# Tuning an antibody against a DUF4250 protein

The target is a small DUF4250 domain-containing protein from a Bacteroidales bacterium. Its site is mostly helical and mixes charged side chains with nonpolar ones. The structures and binding effects described here are all computed; none is measured.

Target sequence: MKTKDDAYAAFERLMNEKEIFRDETLSFEDICAEAGADPEELEKRLIAELGYRGEELVSAYRRIEKVP

Starting antibody Fv: VH: QVQLQQSGPELVKPGASVKISCKASGYTFTDYAMSWVKQRPGEGPEWIGRILPDDGFISSTGKFKDKATLTADKSSNTAYIHLSSLTSEDSAVYFCAREGDDYTLDYWGQGTTLTVSS VL: DIQMTQSPASLSASVGEAVTITCRLSENISTYIAWYQQKQGKSPQLLVYRDSILAEGVPSRFSGSGSGTQFSLKINSLQPEDFGTYYCQHTFLFTITFGGGTKLEIK

This is the structural model for those sequences.
């Protein structure tokens, strides 16, 4: 089980390094599972720090990073 | 030549609202996100958020979600930041900046000084 | 929270000297670092992106380096026009964060 900071960093690497958001079949919960993150805990942190719910954040990535 | 021209300085009273403009030229306005950055005197820059002019999508920090509203007008190539319920904490220089690769800010407006004074 | 610490907060150096400014992250998030120069009364200007690539028109005396959690901006052979404040930037989940800055004073 990863700590909250380890899971948060792992999620960030999946989004930015692996660009996992480009796989449109994966939900926020699917990405959290890949990161070893509890989706409920990660989402509370995303709301507090960035103002995004989990699916909103993934959707935002897909809109911001439309084409490589 | 990329240029970002901001509206002039603003002096307002607490509780008021202000709208700062940023007119873009020299590139395709809808191809790049536009960021807004706040800088208080003697402090470092603080990122407020970005707008995607093509569809109006906004991504901002939680700190600024209730303070700042970002808009863009594709017909005039102009981005706006609307700041509401102003307090002295909002006194700062506000910059628009174009987002380049990897979320870098490659071109900046000249800045708009906002002074909130009773 | 991913913390970013820029050091030193200020420094003085003579023309012709070399200086190094450091930006440290509390965790390796596989991010690119950018560096900006801000002269008093002006907007910031991009110097370096993707850790080490010089922006257009930036003199070769500037160089960026680093990986993981520690990144540096080096200025070789300081010139009078190099005084000002330098900021690093990182990105976390498309959110942009600036360092606290390094004020460079030239004697």
């Amino acid at each position: 089980m990863k700590t909250k900071d380890d899971a948060y960093a792992a999620f960030e690497r999946l989004m930015n390094e692996k660009e996992i958001f480009r796989d449109e079949t994966l939900s926020f919960e699917d990405i959290c599972a890949e990161a070893g993150a509890d989706p409920e805990e990660l989402e509370k942190r995303l709301i507090a720090e960035l103002g995004y719910r989990g699916e909103e954040l993934v959707s935002a990535y897909r809109r911001i990073e439309k084409v490589p | 030549q990329v240029q970002l021209q901001q509206s002039g300085p603003e002096l307002v009273k607490p509780g008021a609202s202000v709208k700062i403009s940023c007119k873009a030229s020299g590139y395709t306005f809808t191809d790049y996100a536009m960021s807004w950055v706040k800088q208080r005197p003697g402090e470092g820059p603080e990122w407020i958020g970005r707008i995607l002019p093509d569809d109006g999508f906004i991504s901002s920090t939680g700190k600024f979600k209730d303070k700042a509203t970002l808009t863009a007008d594709k017909s005039s190539n102009t981005a706006y930041i609307h700041l509401s319920s102003l307090t002295s904490e909002d006194s700062a220089v506000y910059f628009c900046a174009r987002e380049g690769d990897d979320y870098t800010l490659d071109y900046w407006g000249q800045g708009t000084t906002l002074t909130v004074s009773s | 929270d991913i913390q970013m610490t820029q050091s030193p907060a200020s420094l003085s150096a003579s023309v012709g000297e070399a200086v190094t400014i450091t930006c440290r992250l509390s965790e390796n998030i596989s991010t690119y670092i950018a560096w900006y120069q801000q002269k008093q009364g002006k907007s910031p200007q991009l110097l370096v992106y993707r850790d080490s690539i010089l922006a257009e028109g930036v003199p070769s005396r500037f160089s960026g380096s680093g990986s993981g959690t520690q990144f540096s901006l080096k200025i070789n052979s300081l010139q009078p026009e190099d005084f000002g404040t330098y900021y690093c930037q990182h990105t976390f989940l498309f959110t942009i964060t600036f360092g606290g800055g390094t004020k460079l004073e030239i004697k």

Numbering runs sequentially along each chain. Antibody residues are marked heavy or light, and all others belong to the target. Each variant is built on, and compared with, the best design so far.

## Heavy D55I + heavy Y103F + light L93Y

What follows from changing CDR-H2, CDR-H3 and CDR-L3 together?

Result: The variant is a far poorer predicted binder, with no reliable pose. It gives up heavy Asp55's salt bridge to Arg63 and heavy Tyr103's hydrogen bond to Glu65. Tyrosine may also fit badly where light Leu93 nestles against Phe11, Met15, Leu50 and Tyr61.

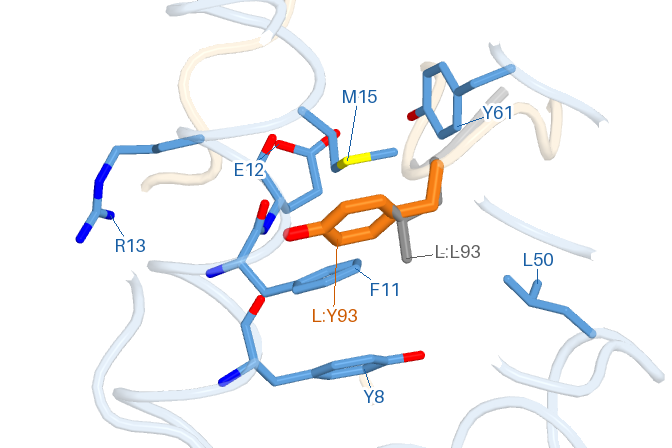
Light L93Y, overlaid on the earlier pose near Phe11, Leu50 and Tyr61, with the old side chain gray, the new orange and target residues blue. Only one of the repeated predictions is pictured each time, with dashes for its possible hydrogen bonds; the description keeps to bonds found in a majority of the models.

## Light F92H

Does a polar ring suit this CDR-L3 position?

Result: The substitution is expected to enhance affinity and is kept. Phenylalanine lay against Tyr8 and Glu12. Histidine hydrogen-bonds to Tyr8 and packs against it, Glu49 and Leu50. Pairing ring contact with a polar bond plausibly outweighs losses nearby, including light Phe94's backbone bond to Tyr61.

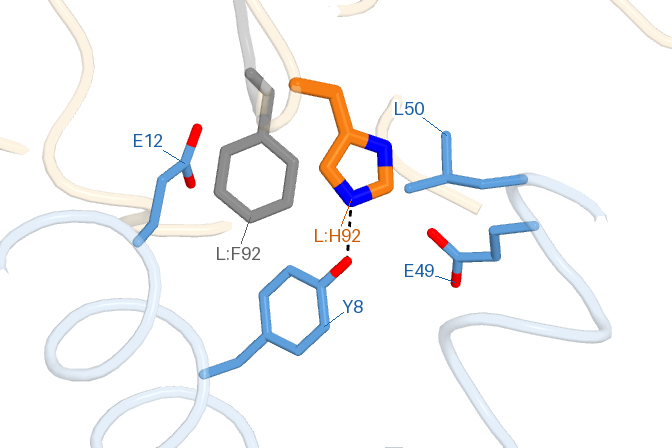
Light F92H with Tyr8, Glu12, Glu49 and Leu50.

## Light S30H

How does histidine fare in CDR-L1?

Result: It is predicted to destabilize the complex. Serine only rested against Arg13, whereas histidine hydrogen-bonds to both Arg13 and Glu17. Light His92 loses touch with Leu50, but the contacts do not clearly explain the decline.

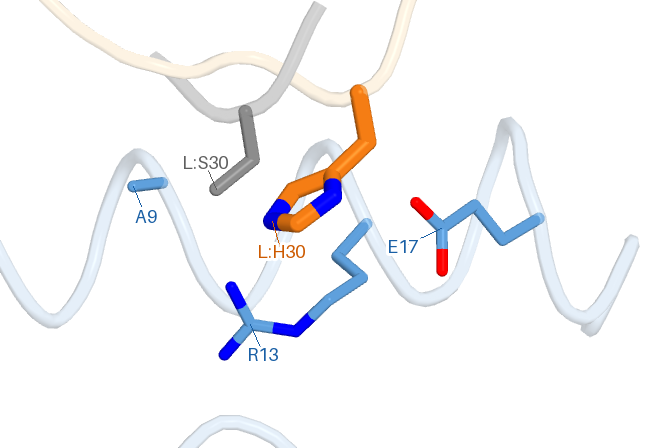
Light S30H with Ala9, Arg13 and Glu17.

## Heavy D55N + light E27Y + light L93V

What happens when two acids turn neutral and a leucine shrinks?

Result: Predicted affinity drops sharply, and the pose becomes uncertain. Heavy Asp55 had paired with Arg63 and Lys66. Light Glu27, in CDR-L1, had paired with Arg45, though close to acidic Asp5 and Glu49. Losing these salt bridges could be responsible, as could valine's shorter reach.

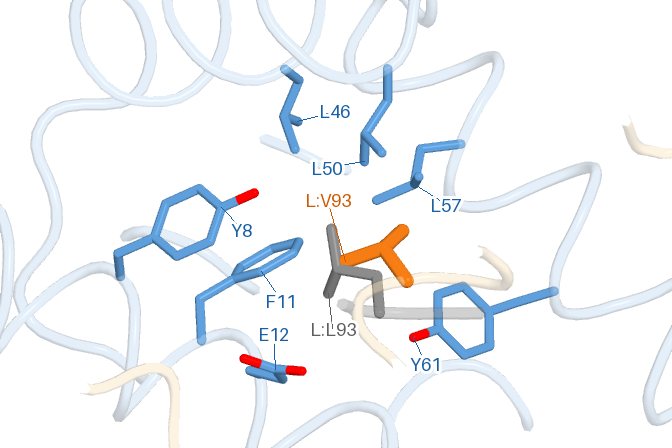
Light L93V, overlaid on the earlier pose near Phe11, Leu50, Leu57 and Tyr61.

## Heavy Y103F + light S30I + light L93I

Do more hydrophobic side chains help these three loops?

Result: This is a much poorer predicted binder that finds no convincing pose. Phenylalanine lacks the hydroxyl to bond with Glu65, and a greasy group replaces light Ser30 beside charged Arg13. Branching also shifts at light 93, so the cause cannot be singled out.

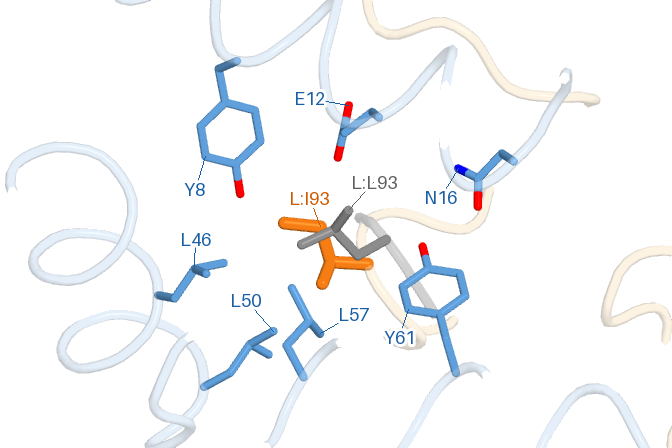
Light L93I with Tyr8, Glu12, Leu50, Leu57 and Tyr61.

## Light H92K + light L93I + light F94L

What if three neighbors in CDR-L3 change at once?

Result: Affinity is expected to fall. Light Lys92 forms a salt bridge with Glu12 but lacks histidine's bond to Tyr8. Light Ile93 loses Tyr61, and light Leu94 no longer reaches Tyr52 or Leu57. Thinner coverage of this nonpolar patch may cost more than the charge pair returns.

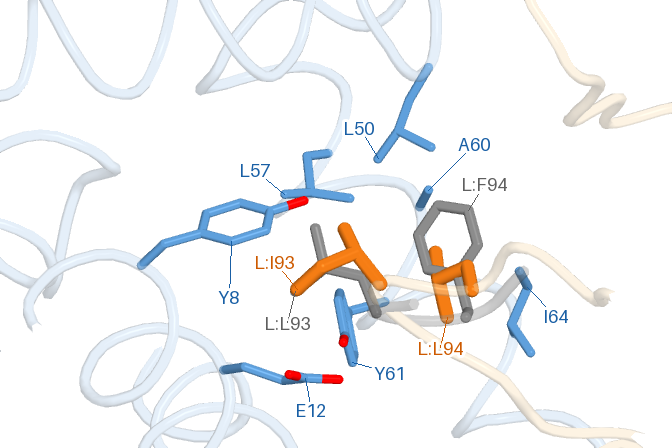
Light L93I + light F94L with Leu50, Leu57, Tyr61 and Ile64.

## Light T91F

Is there anything to gain from a ring at this CDR-L3 position?

Result: The prediction is for a less stable complex. Threonine had no lasting target contact, and phenylalanine only grazes Asn16. Light Leu93 meanwhile loses Leu57, suggesting that the bulk disturbs the loop.

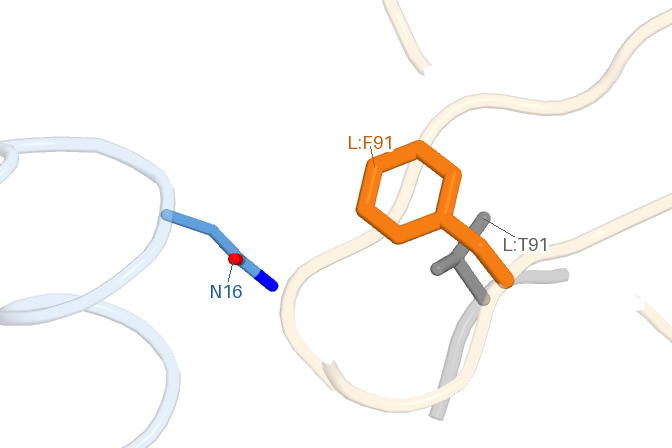
Light T91F with Asn16.

## Heavy F57W

How does a larger aromatic behave in CDR-H2?

Result: The variant is a poorer predicted binder. Tryptophan covers Ala60, Arg63 and Ile64, just as phenylalanine did. The light chain even gains hydrogen bonds to Glu49 and Tyr61, so the contacts leave this outcome unexplained.

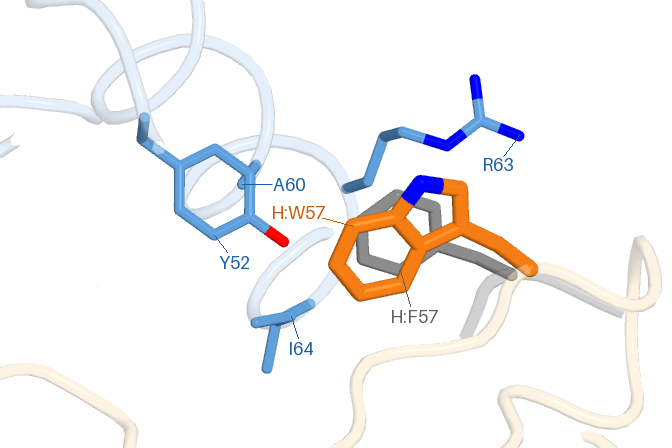
Heavy F57W with Tyr52, Ala60, Arg63 and Ile64.

## Heavy Y103G + light S30R + light L93Q

What comes of removing a ring and adding long polar side chains?

Result: The combination is predicted to destabilize the complex severely, leaving no dependable pose. Glycine cannot supply heavy Tyr103's bond to Glu65. Light Arg30 might repel Arg13, and light Gln93 brings an amide to a largely nonpolar surface.

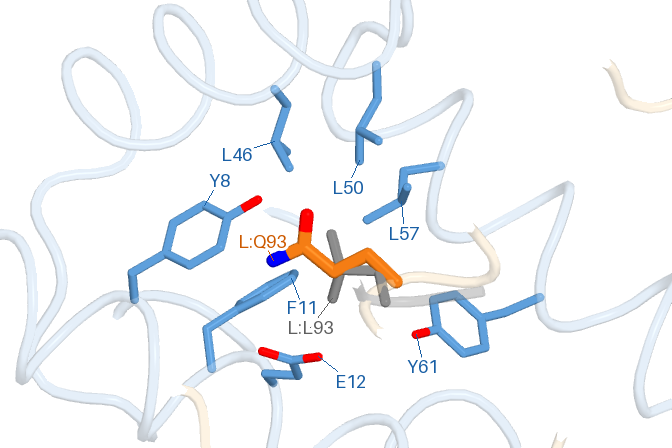
Light L93Q, overlaid on the earlier pose near Phe11, Leu50, Leu57 and Tyr61.

## Heavy L52F + heavy S59P + light S30R

How do a ring and a proline in CDR-H2 combine with arginine in CDR-L1?

Result: A large loss of affinity is expected, and the placement is unreliable. Heavy Leu52 had leaned on Arg63 and Ile64, while heavy Ser59 brushed Tyr52 and Ile64. Extra bulk or proline's rigidity could distort that loop, and arginine again replaces a serine beside Arg13.

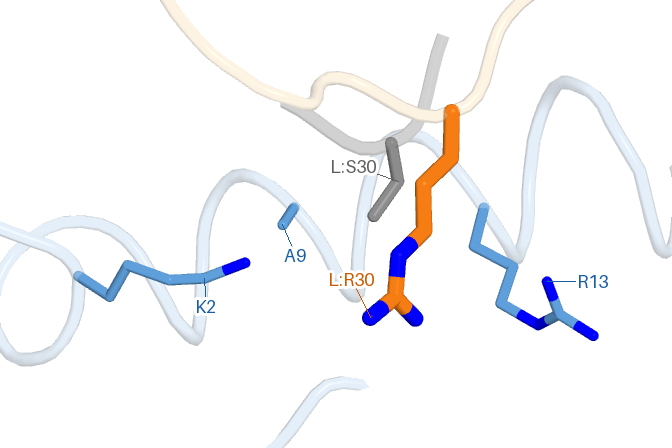
Light S30R with Lys2, Ala9 and Arg13.

## Heavy D101T + light T91F + light F94I

What happens when CDR-L3 gains one ring and loses another, while CDR-H3 sheds a charge?

Result: This is a better predicted binder, and all three substitutions carry forward. Light Ile94 retains phenylalanine's contacts with Tyr52, Leu57, Tyr61 and Ile64, dropping Ala60. Light Phe91 skims Asn16, to which light Ser30 now hydrogen-bonds. Heavy 101 makes no stable target contact before or after.

Light T91F was unfavorable alone, so its partners seem to matter. A smaller light 94 may ease packing, or removing an acid may suit this acidic target.

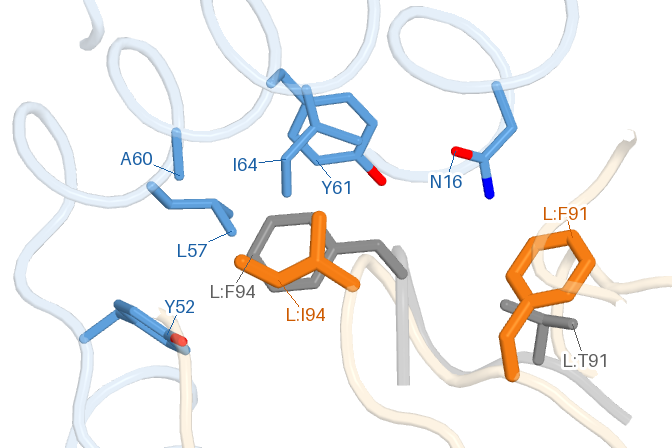
Light F94I + light T91F with Asn16, Tyr52, Leu57, Tyr61 and Ile64.

## Heavy Y103I + light I29M + light H92N

Can non-aromatic residues stand in for two rings, alongside methionine in CDR-L1?

Result: These changes are expected to reduce affinity. Heavy Ile103 loses tyrosine's hold on Ile64 and Glu65. Light Asn92 still hydrogen-bonds to Tyr8 but no longer packs against it, while light Met29 touches Glu12 as isoleucine did. The missing ring contacts are a likely cost.

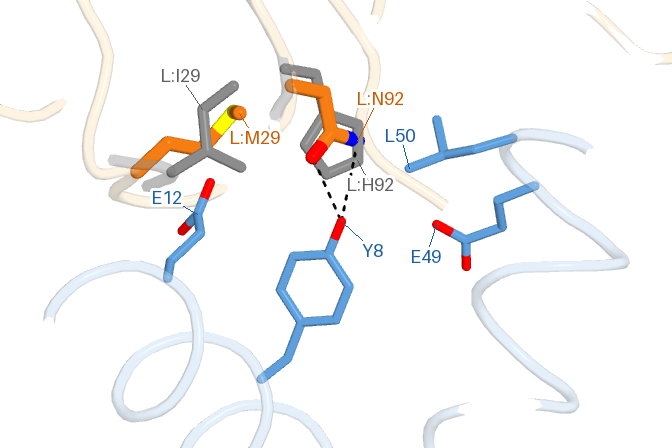
Light H92N + light I29M with Tyr8, Glu12, Glu49 and Leu50.

## Heavy F57W + light S30H + light L93G

How do two earlier substitutions behave with glycine in CDR-L3?

Result: Together they are predicted to stabilize the complex greatly, and all are kept. Heavy Trp57 preserves the contacts with Ala60, Arg63 and Ile64. Light Ser30 had met Glu12 and Asn16. Histidine spreads across Ala9, Glu12 and Arg13, bonds to Glu17 and keeps the backbone bond to Asn16. Light Gly93 trades leucine's packing on Glu12, Leu50, Leu57 and Tyr61 for a backbone hydrogen bond to Tyr61.

Heavy F57W and light S30H each lowered predicted affinity on an earlier design. Glycine may let the loops settle around the larger rings, but no variant isolates its effect.

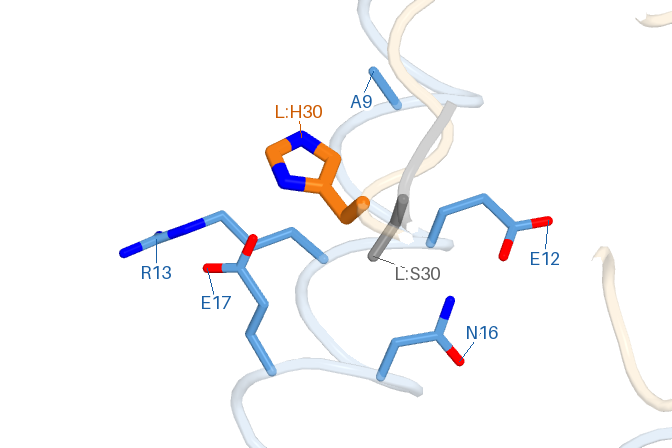
Light S30H with Ala9, Glu12, Arg13, Asn16 and Glu17.

## Heavy R50I + heavy Y103F + light Y32Q

What does trading polar groups among CDR-H2, CDR-H3 and CDR-L1 do?

Result: Predicted binding weakens. Heavy Ile50 touches Ile64, as arginine did. Heavy Phe103 adds Tyr61 and bonds to Glu65 through its backbone instead of a hydroxyl. Light Gln32 bonds to the backbone of Asn16, a residue tyrosine only brushed. However, heavy Glu99 and heavy Asp102 now approach Glu65 and Glu19, respectively, and repulsion may offset the gains.

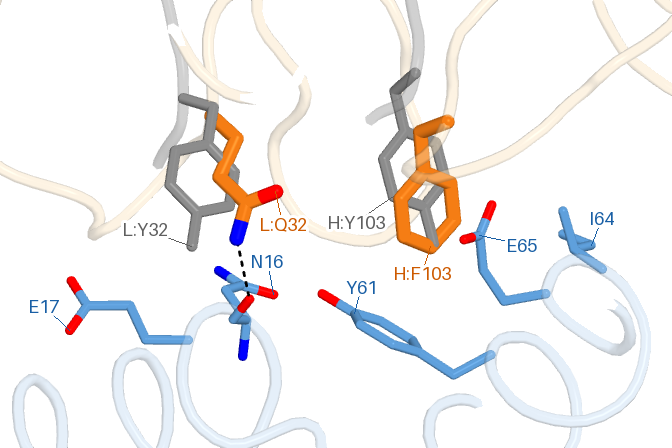
Heavy Y103F + light Y32Q with Asn16, Glu17, Tyr61, Ile64 and Glu65.

## Heavy S59N + heavy Y103W + light I94G

What if two heavy side chains grow while a second glycine enters CDR-L3?

Result: The variant is a far poorer predicted binder, without a trustworthy pose. Glycine removes the side chain spanning Tyr52, Leu57, Ala60, Tyr61 and Ile64, probably leaving a gap. The hydroxyls through which heavy Ser59 bonded to Tyr52 and heavy Tyr103 to Glu65 also disappear.

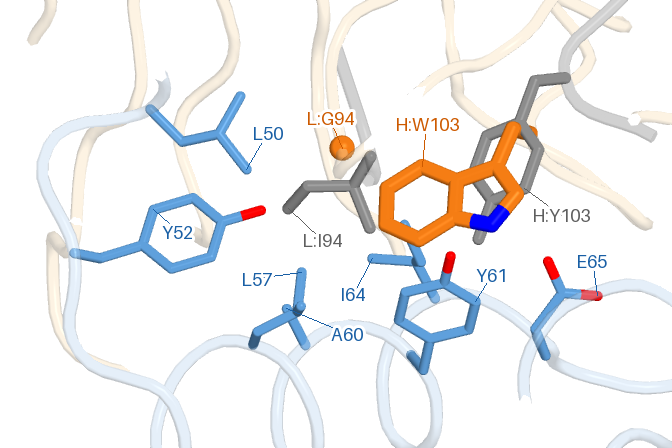
Heavy Y103W + light I94G with Tyr52, Leu57, Tyr61, Ile64 and Glu65.

## What this target asks of a binder

The best design carries heavy F57W + D101T and light S30H + T91F + F92H + L93G + F94I. It is a far better predicted binder than the start, with a confidently modelled interface.

Final sequence: VH: QVQLQQSGPELVKPGASVKISCKASGYTFTDYAMSWVKQRPGEGPEWIGRILPDDGWISSTGKFKDKATLTADKSSNTAYIHLSSLTSEDSAVYFCAREGTDYTLDYWGQGTTLTVSS VL: DIQMTQSPASLSASVGEAVTITCRLSENIHTYIAWYQQKQGKSPQLLVYRDSILAEGVPSRFSGSGSGTQFSLKINSLQPEDFGTYYCQHFHGITITFGGGTKLEIK

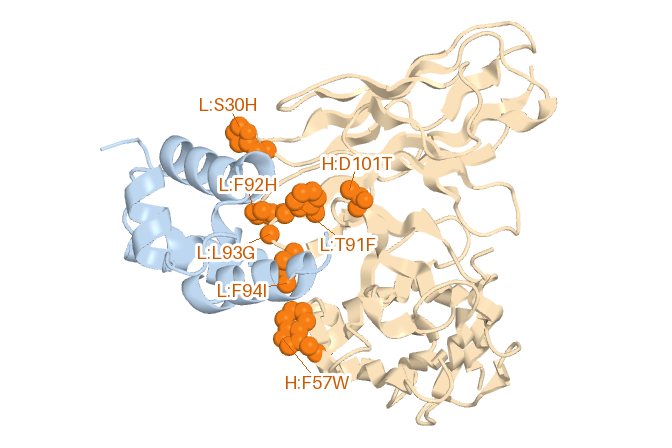
The final complex, with the target pale blue, the antibody pale orange and changed side chains as orange spheres.

The predictions favor hydrophobic cover for the patch around Tyr52, Leu57, Tyr61 and Ile64. Isoleucine at light 94 supplies it, with an aromatic at heavy 57 over Ala60, Arg63 and Ile64. Histidine at light 92 offers both packing and a hydrogen bond to Tyr8. Histidine at light 30, facing Arg13 and Glu17, is favored in combination with light Gly93 and heavy Trp57.

They also favor keeping the acid at heavy 55 for Arg63, serine at heavy 59 for Tyr52 and tyrosine at heavy 103 for Glu65. Every variant replacing these fares worse, although always with other changes present.

On the same qualified evidence, avoid arginine at light 30, tyrosine or glutamine at light 93, and glycine at light 94. Single larger rings at light 30, light 91 or heavy 57 are also disfavored, appearing in improved designs only when a CDR-L3 side chain shrinks alongside them.